Student: The target's site has a tryptophan on one of its helices, offering a broad aromatic face. What surrounds it, and what faces it on the binder?

The target, an isochorismatase-like domain-containing protein from Lactococcus: MTKALLVIDLQNGVGPLFEFEKIIQNINQRICEFREKAEPIIFIQHQSVGLAEGSEPWQFVSELAIKPDDIVIAKTQGNAFYKTELKQTLDNLGIDALEICGAQTEYCVDATVKAAYYAGYQISVTPNAFSTVDTQEFPASKINKFYWGMWSWLSESSPLV

The starting design, a 92-residue minibinder: SRRRLREFYREMREAFGDRFPEFAEAFERFEEALERGEDEREARERFIREFDRAMLYAYDNYDLDAEEMKFLYKFNLEFSELMMEFEEEIEQ

The predicted pose of the binder on its target:
């Protein structure tokens, strides 16, 4: 089982994320662990009207433990596989399991988790390493709790057959 | 895909009856948007958000036991698959 860490959209314009200091600390810890094992890490960087390439909002947060030579894949949709080089990159690295973290819980993270599941990867989500913003109807904490339950259930299910 | 979506909706109503009207409302709005000739990709994206909102509403407002929660998770996963199939059909 060859595993990669997928770090989704930790950019200045994505937020303000509920419990950002906690989740960025957990994400950086996991990055460190993957580097120590020489396991691949892939950073996803979203582009949109409010996240124009090269702009300050588009840039990764300064707290992120990314290095200049790390793999970065740009996307324009929530699903990180959609019209990107992610699948090809994972194939070239021989990856069959993905650990996923980042933002936003109910958008890019969830879309990418489900796409990875249907593509046949064994998936997991890094505990306490994902978040979103409060909405008028639901606080971020409730959104995070619901999706964690969902992804925990999904990761216990085999992607086989 | 429209036929598979209607079958999915029927299965949901059979399993939960009319307990979760928010899903029916989201489904109806999606069908109406398509009948109006709204951009299909935009209608799909809005439907996905409305479906996810209905899931969160059910989670927060109904007293669901563990089996009902797991059924709801499976339902959400199947919905996501259908929406990915719908996106592929838009591309064609």
């Amino acid at each position: 089982m060859t595993k990669a860490l997928l770090v989704i959209d930790l950019q200045n314009g994505v937020g303000p994320l509920f419990e950002f200091e906690k989740i960025i600390q957990n994400i950086n810890q996991r990055i460190c662990e993957f580097r120590e094992k020489a396991e691949p890490i892939i950073f996803i960087q979203h582009q949109s009207v409010g996240l124009a390439e090269g702009s300050e909002p588009w840039q990764f947060v300064s707290e992120l433990a990314i290095k200049p030579d790390d793999i970065v894949i740009a996307k324009t949709q929530g699903n990180a596989f959609y019209k990107t080089e992610l699948k090809q990159t994972l194939d070239n690295l021989g990856i069959d399991a993905l650990e996923i973290c980042g933002a936003q819980t109910e958008y890019c993270v969830d879309a990418t988790v489900k796409a990875a599941y249907y593509a046949g990867y064994q998936i997991s989500v890094t505990p306490n390493a994902f978040s979103t913003v409060d909405t008028q109807e639901f606080p971020a904490s409730k959104i995070n709790k619901f999706y964690w339950g969902m992804w925990s259930w999904l990761s216990e299910s085999s992607p086989l057959v | 895909s429209r036929r598979r979506l209607r079958e999915f909706y029927r299965e949901m109503r059979e399993a939960f009856g009319d307990r979760f009207p928010e899903f029916a409302e989201a489904f109806e709005r999606f069908e109406e948007a398509l009948e109006r000739g709204e951009d299909e990709r935009e209608a799909r994206e809005r439907f996905i958000r409305e479906f996810d909102r209905a899931m969160l509403y059910a989670y927060d407002n109904y007293d669901l036991d563990a089996e009902e929660m797991k059924f709801l998770y499976k339902f959400n996963l199947e919905f996501s698959e259908l929406m990915m199939e719908f996106e592929e059909e838009i591309e064609q």

Tutor: That is the target's W153, in a hydrophobic patch with F146, M150 and Y118, flanked by charged residues such as E137, K142 and K83. The binder lays its third and fourth helices across it, with Y73 and L77 against the tryptophan. All structures and effects on binding here come from computation, with nothing measured.

Student: Is R41Y, on the binder's third helix, likely to harm binding?

Tutor: No, it is likely neutral. The arginine only grazes the target's Y82, while the tyrosine rests against Y82 and Q77 and hydrogen-bonds to Q77. The binder's E87 loses its hydrogen bond to Y82, which may cancel the gain. The starting design stays.

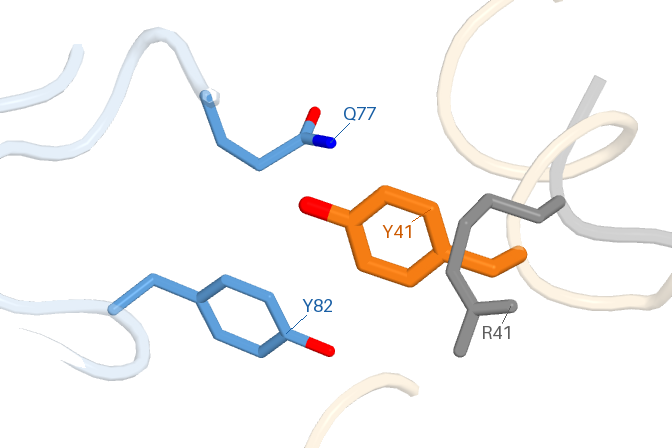
R41Y beside the target's Q77 and Y82, with the old side chain gray, the new one orange and target residues blue. Dashes in these pictures mark polar contacts in a single prediction; the discussion ignores those that don't recur across predictions.

Student: Up, down or flat: predicted binding after E22R, on the second helix?

Tutor: Up. The glutamate has no lasting contact with the target, but the arginine forms a salt bridge with the target's E137. A long, positive side chain plausibly suits this acidic loop residue better than another acid does. E22R is carried forward in the best design so far.

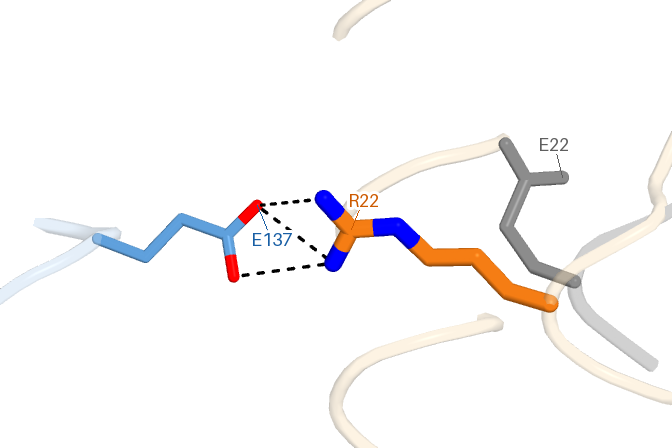
E22R with the target's E137.

Student: Is the R13E variant worth pursuing for binding?

Tutor: Not for binding, which is predicted to be unchanged. Neither side chain at this first-helix position keeps in touch with the target, which probably explains why reversing the charge matters so little. R13 stays.

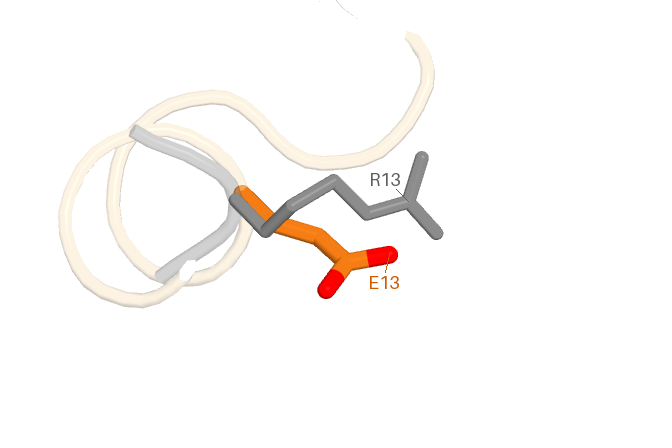
R13E, with no target residue near enough to draw.

Student: Is the R53K variant expected to bind worse?

Tutor: No, about equally. In the best design so far, this third-helix arginine lies against the target's T135 and F138. Lysine keeps the charge but only brushes E137 and F138, so the closer fit seems to contribute little. The edit is not kept.

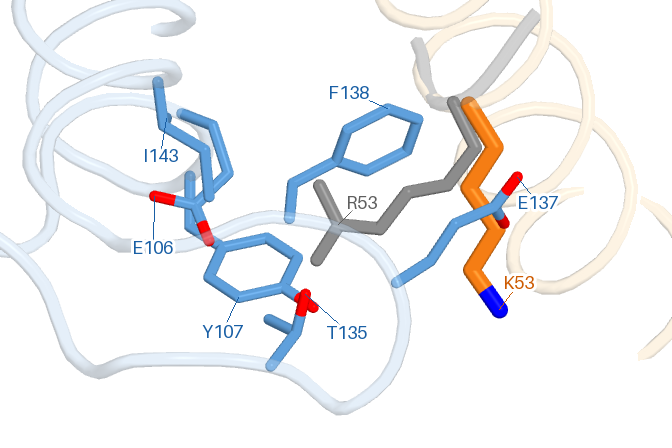
R53K among the target's E106, Y107, T135, E137, F138 and I143.

Student: Would the M55S variant, also on the third helix, bind less or more avidly than the best design so far?

Tutor: More avidly, by prediction. Both methionine and serine touch the target's F146, and with the smaller residue the binder's L72 reaches that ring too. The binder's D52 also stops sitting close to the target's like-charged D110, although N76 loses a hydrogen bond to the target's K114. Removing bulk may let the helices settle more comfortably. M55S joins E22R.

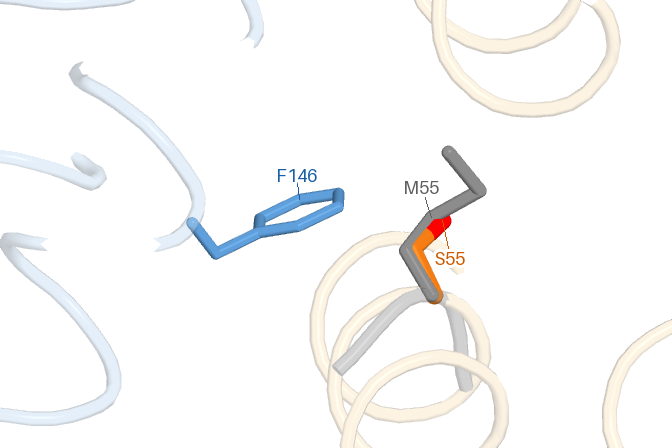
M55S against the target's F146.

Student: Is E81K, on the fourth helix, likely to be harmful?

Tutor: No, likely neutral. Glutamate and lysine both lean on the target's Y118. That contact presumably uses the carbon stem they share, leaving the charge at the tip unimportant. E81 remains.

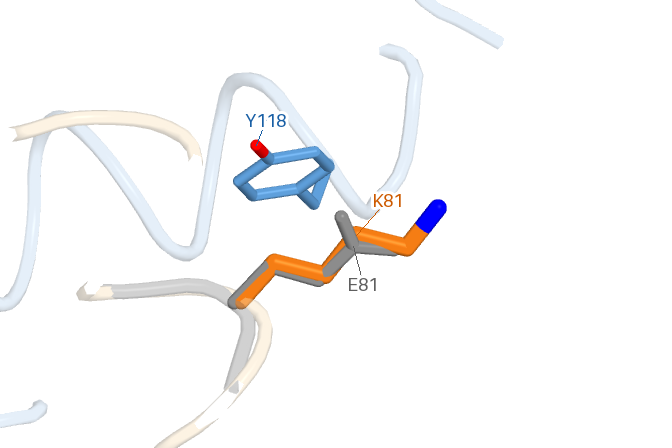
E81K next to the target's Y118.

Student: Which way does predicted binding go with R22N and Y73H together?

Tutor: Sharply down. Asparagine gives up the salt bridge to the target's E137, though the binder's R53 picks one up. On the fourth helix, histidine touches the target's F146, G149, M150 and W153 as tyrosine does, but it is smaller and more polar. The binder's L77 also slips off the target's Y117 and Y118. Either edit could be responsible, and neither is kept.

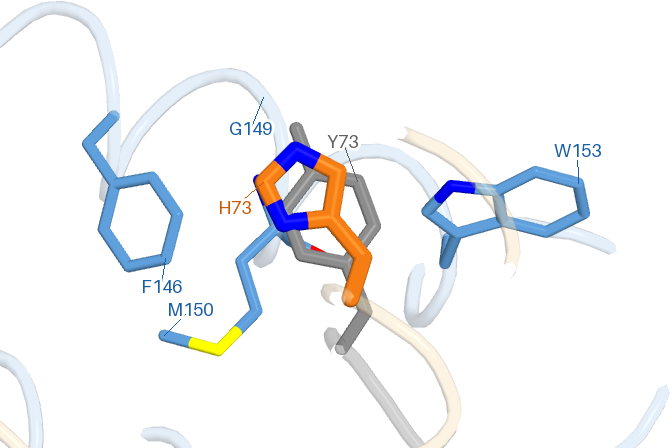
Y73H with the target's F146, G149, M150 and W153.

Student: Is the R49N variant worth pursuing?

Tutor: Not for binding, as the prediction is level. This third-helix arginine lies along the target's Y107, which the shorter asparagine scarcely reaches. That contact appears dispensable, but removing it gains nothing, so R49 stays.

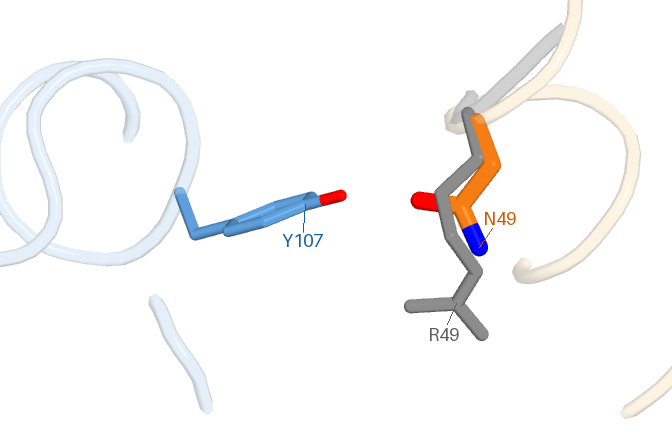
R49N near the target's Y107.

Student: Is the variant with Y73E and E87Q expected to bind worse?

Tutor: Yes, much worse. Glutamate at 73 still touches the target's M150 and W153, even hydrogen-bonding to the tryptophan, but lets go of F146 and G149. Further along the fourth helix, glutamine at 87 stays against the target's Y82 without the hydrogen bond. A charge in the hydrophobic patch is the likelier culprit, though this pair cannot establish that. Both edits are dropped.

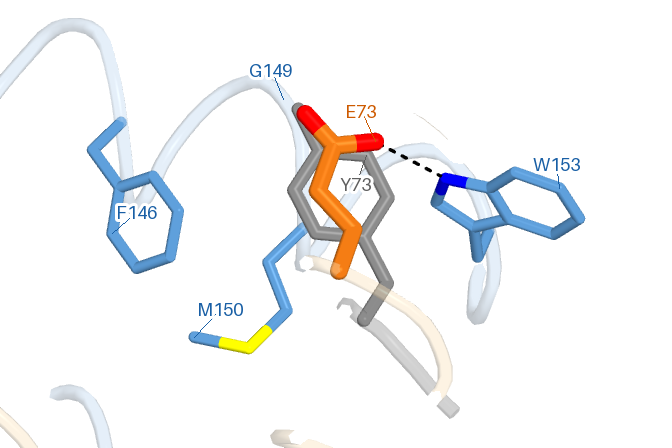
Y73E with the target's F146, G149, M150 and W153.

Student: Does E87I alone make the modelled binding less or more avid?

Tutor: It is about equally avid. Isoleucine keeps the contact with the target's Y82 but cannot hydrogen-bond to it. That bond therefore seems expendable, which points further toward Y73E in the previous variant. E87 is retained.

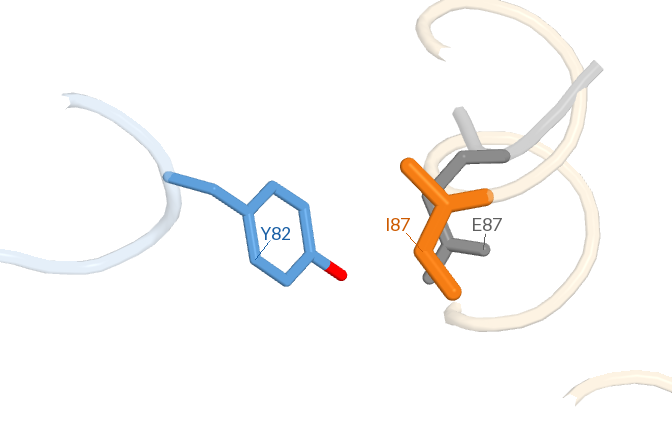
E87I beside the target's Y82.

Student: Is E81F likely to hurt binding?

Tutor: Yes, it is likely harmful. Phenylalanine touches the target's Y117 as well as Y118, but the binder's L77 loses its contact with Y117 and its backbone hydrogen bond to Y118. The binder's D52 also comes near the target's D110 again. Since flexible lysine is tolerated here, the rigid ring may be crowding L77 out of place. The edit is discarded.

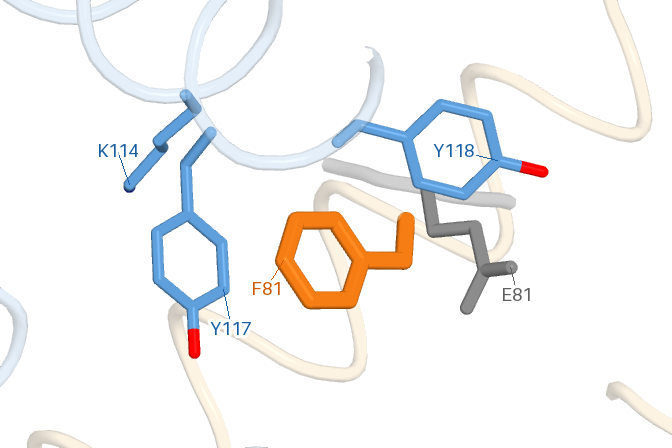
E81F with the target's K114, Y117 and Y118.

Student: Up, down or flat for Y73F combined with E81K?

Tutor: Flat, in the prediction. Phenylalanine covers the target's F146, G149, M150 and W153 just as tyrosine does, and lysine keeps the contact with Y118. Because E81K is also neutral alone, the tyrosine's hydroxyl looks unnecessary. The best design so far still carries just E22R and M55S.

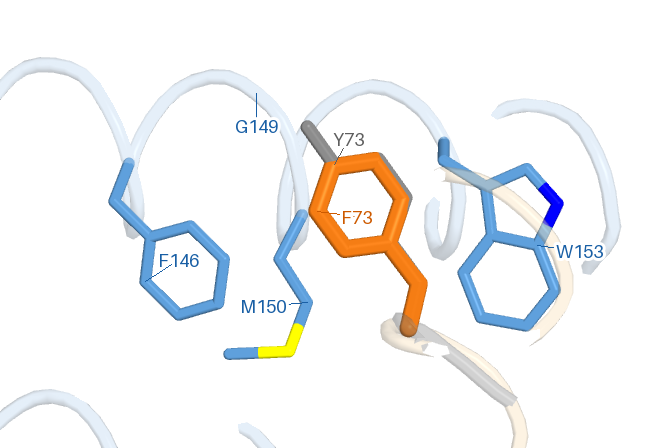
Y73F against the target's F146, G149, M150 and W153.

Student: Is a variant with L56A and E91D worth pursuing?

Tutor: No, it is predicted to bind far worse. The third-helix leucine nestles among the target's F138, I143, F146 and Y147, whereas alanine reaches only I143. At the end of the fourth helix, aspartate preserves the glutamate's hydrogen bond to the target's Y82 and salt bridge to K83. An emptied hydrophobic pocket is the natural suspect, though the edits come together. Neither is adopted.

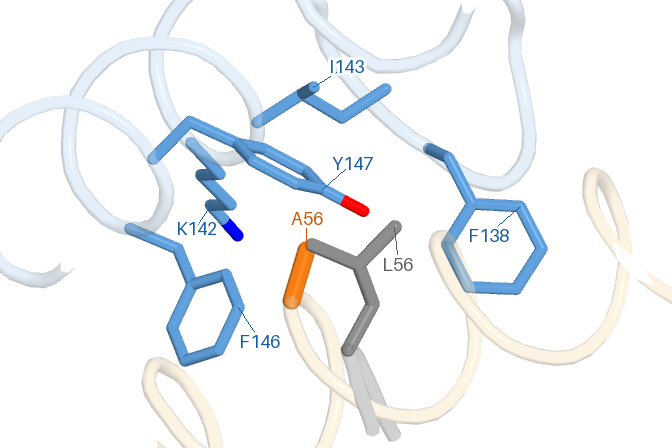
L56A among the target's F138, K142, I143, F146 and Y147.

Student: Would Y73V together with M84I bind worse?

Tutor: Yes, far worse by prediction, and no reliable bound arrangement emerges, so there are no new contacts to read. Beforehand, Y73 spans the patch around the target's W153, and the fourth-helix M84 lies against the target's A115 and Y118. Both replacements branch close to the backbone, reach less far and are less at home in a helix, so either might be the cause. Both are set aside.

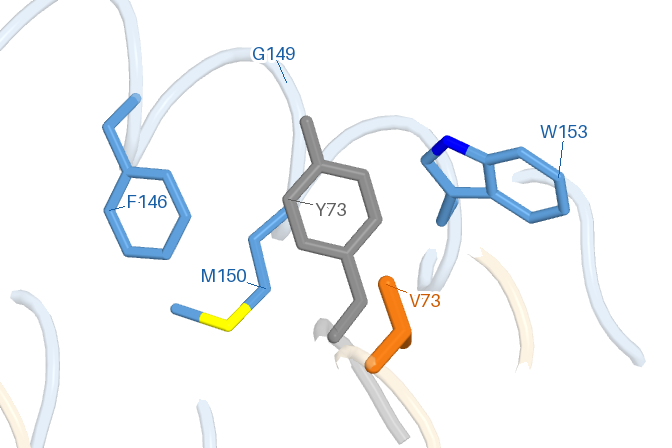
Y73V with the target's F146, G149, M150 and W153.

Student: Does the variant with D52V and E91D bind less or more avidly than the best design so far?

Tutor: More avidly, as modelled. On the third helix, aspartate 52 only skims the target's E106 and Y147, while valine sits against E106. D91 keeps the links to the target's Y82 and K83 and adds packing against Y82. Elsewhere, the binder's R41 gains a hydrogen bond to the target's Q77, and E87 now bonds to Y82 through backbone.

Removing an acid near the target's E106 and D110 may ease repulsion, but neither edit is isolated. Both are carried forward. E91D's presence here also strengthens the suspicion against L56A in the earlier pair.

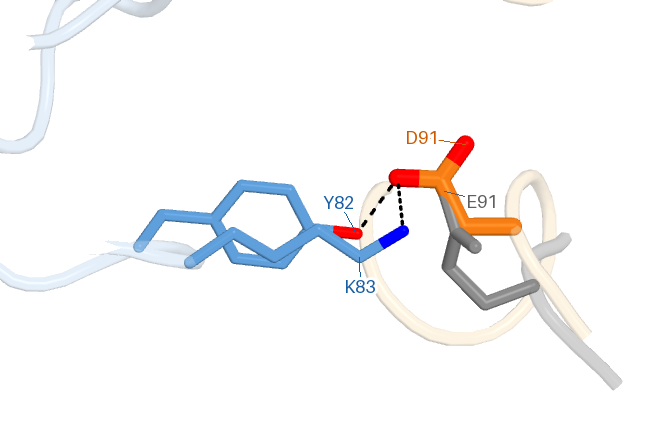
E91D with the target's Y82 and K83.

Student: Is Y73L likely to be harmful?

Tutor: Yes, likely very harmful, and the variant gives no trustworthy placement on the target. Here the edit stands alone, so the loss belongs to position 73. Leucine is hydrophobic and suits a helix, which suggests that the surface formed by the target's F146, G149, M150 and W153 needs a broad, flat ring. Y73 stays.

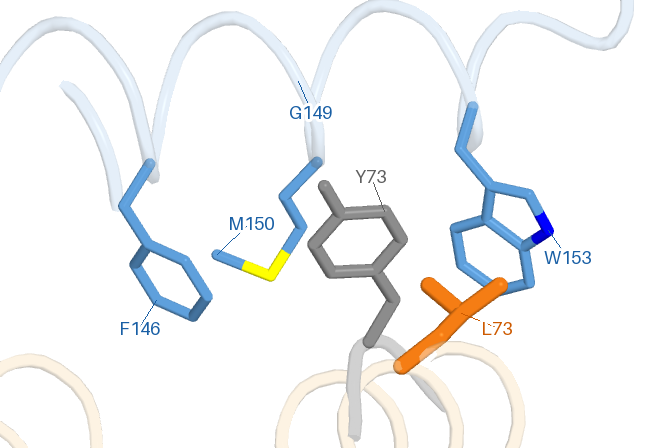
Y73L, laid onto the earlier design's pose, with the target's F146, G149, M150 and W153.

Student: Does expected binding rise, fall or hold with E45R?

Tutor: It holds. Either side chain at this third-helix position makes only glancing contact with the target's uncharged Q77, so the charge presumably has little to act on. The edit is not taken up.

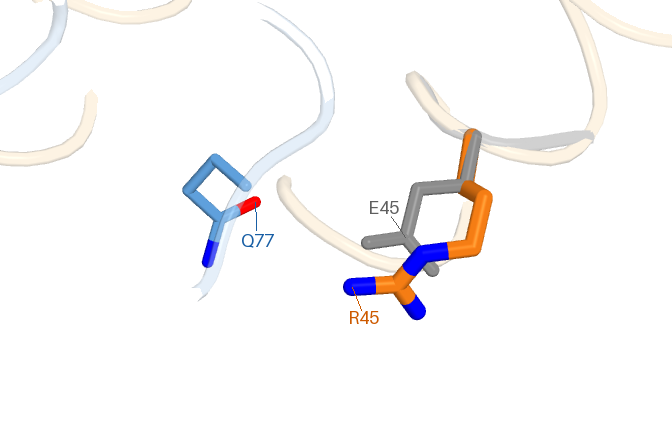
E45R near the target's Q77.

Student: Is the D60E variant worth pursuing?

Tutor: Not for binding, where no change is predicted. On the third helix, both acids form a salt bridge with the target's K142. The longer glutamate also touches F138, to no evident benefit. D60 stays.

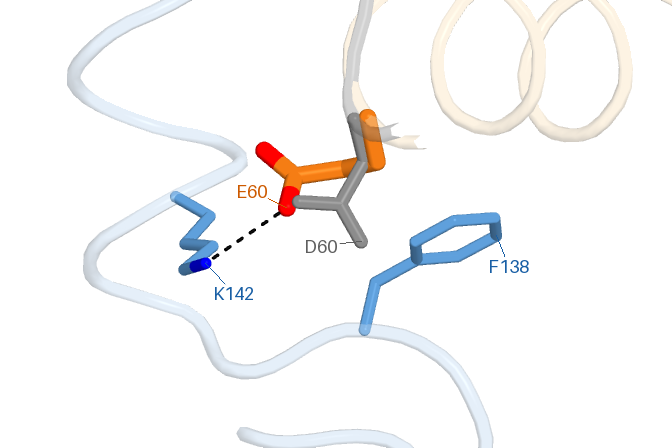
D60E with the target's F138 and K142.

Student: Which design is best overall?

Tutor: The one carrying E22R, D52V, M55S and E91D. It is predicted to bind far better than the starting design, with a confidently modelled interface.

Its sequence: SRRRLREFYREMREAFGDRFPRFAEAFERFEEALERGEDEREARERFIREFVRASLYAYDNYDLDAEEMKFLYKFNLEFSELMMEFEEEIDQ

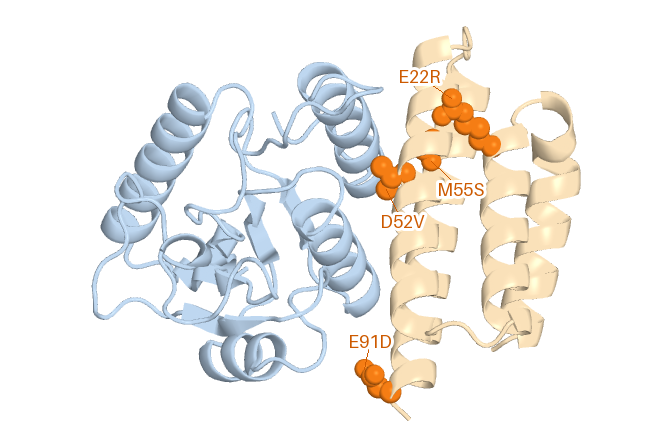
The final complex, with the target pale blue, the binder pale orange and the side chains that differ from the start as orange spheres.

Student: So what does this target want from a binder?

Tutor: The predictions favor a hydrophobic center. Binder position 73 wants tyrosine or phenylalanine over the target's F146, G149, M150 and W153. Leucine there is much worse, as are the paired variants containing histidine, glutamate or valine. Leucine at 56 fills the pocket by the target's F138, I143 and F146, and shrinking it looks costly. L77 and M84 extend the contact across the target's Y118, though neither is changed on its own. A small serine at 55 is favored over methionine.

Around that center, the predictions favor arginine at 22 for the target's E137 and, less certainly, valine at 52 beside E106 together with aspartate at 91 beside Y82 and K83. Either acid serves at 60, opposite K142, and binder positions 13, 41, 45, 49, 53 and 87 tolerate the substitutions tried. They argue against a bulky ring at 81, probably against an acid at 52, and above all against giving up the large aromatic ring at 73.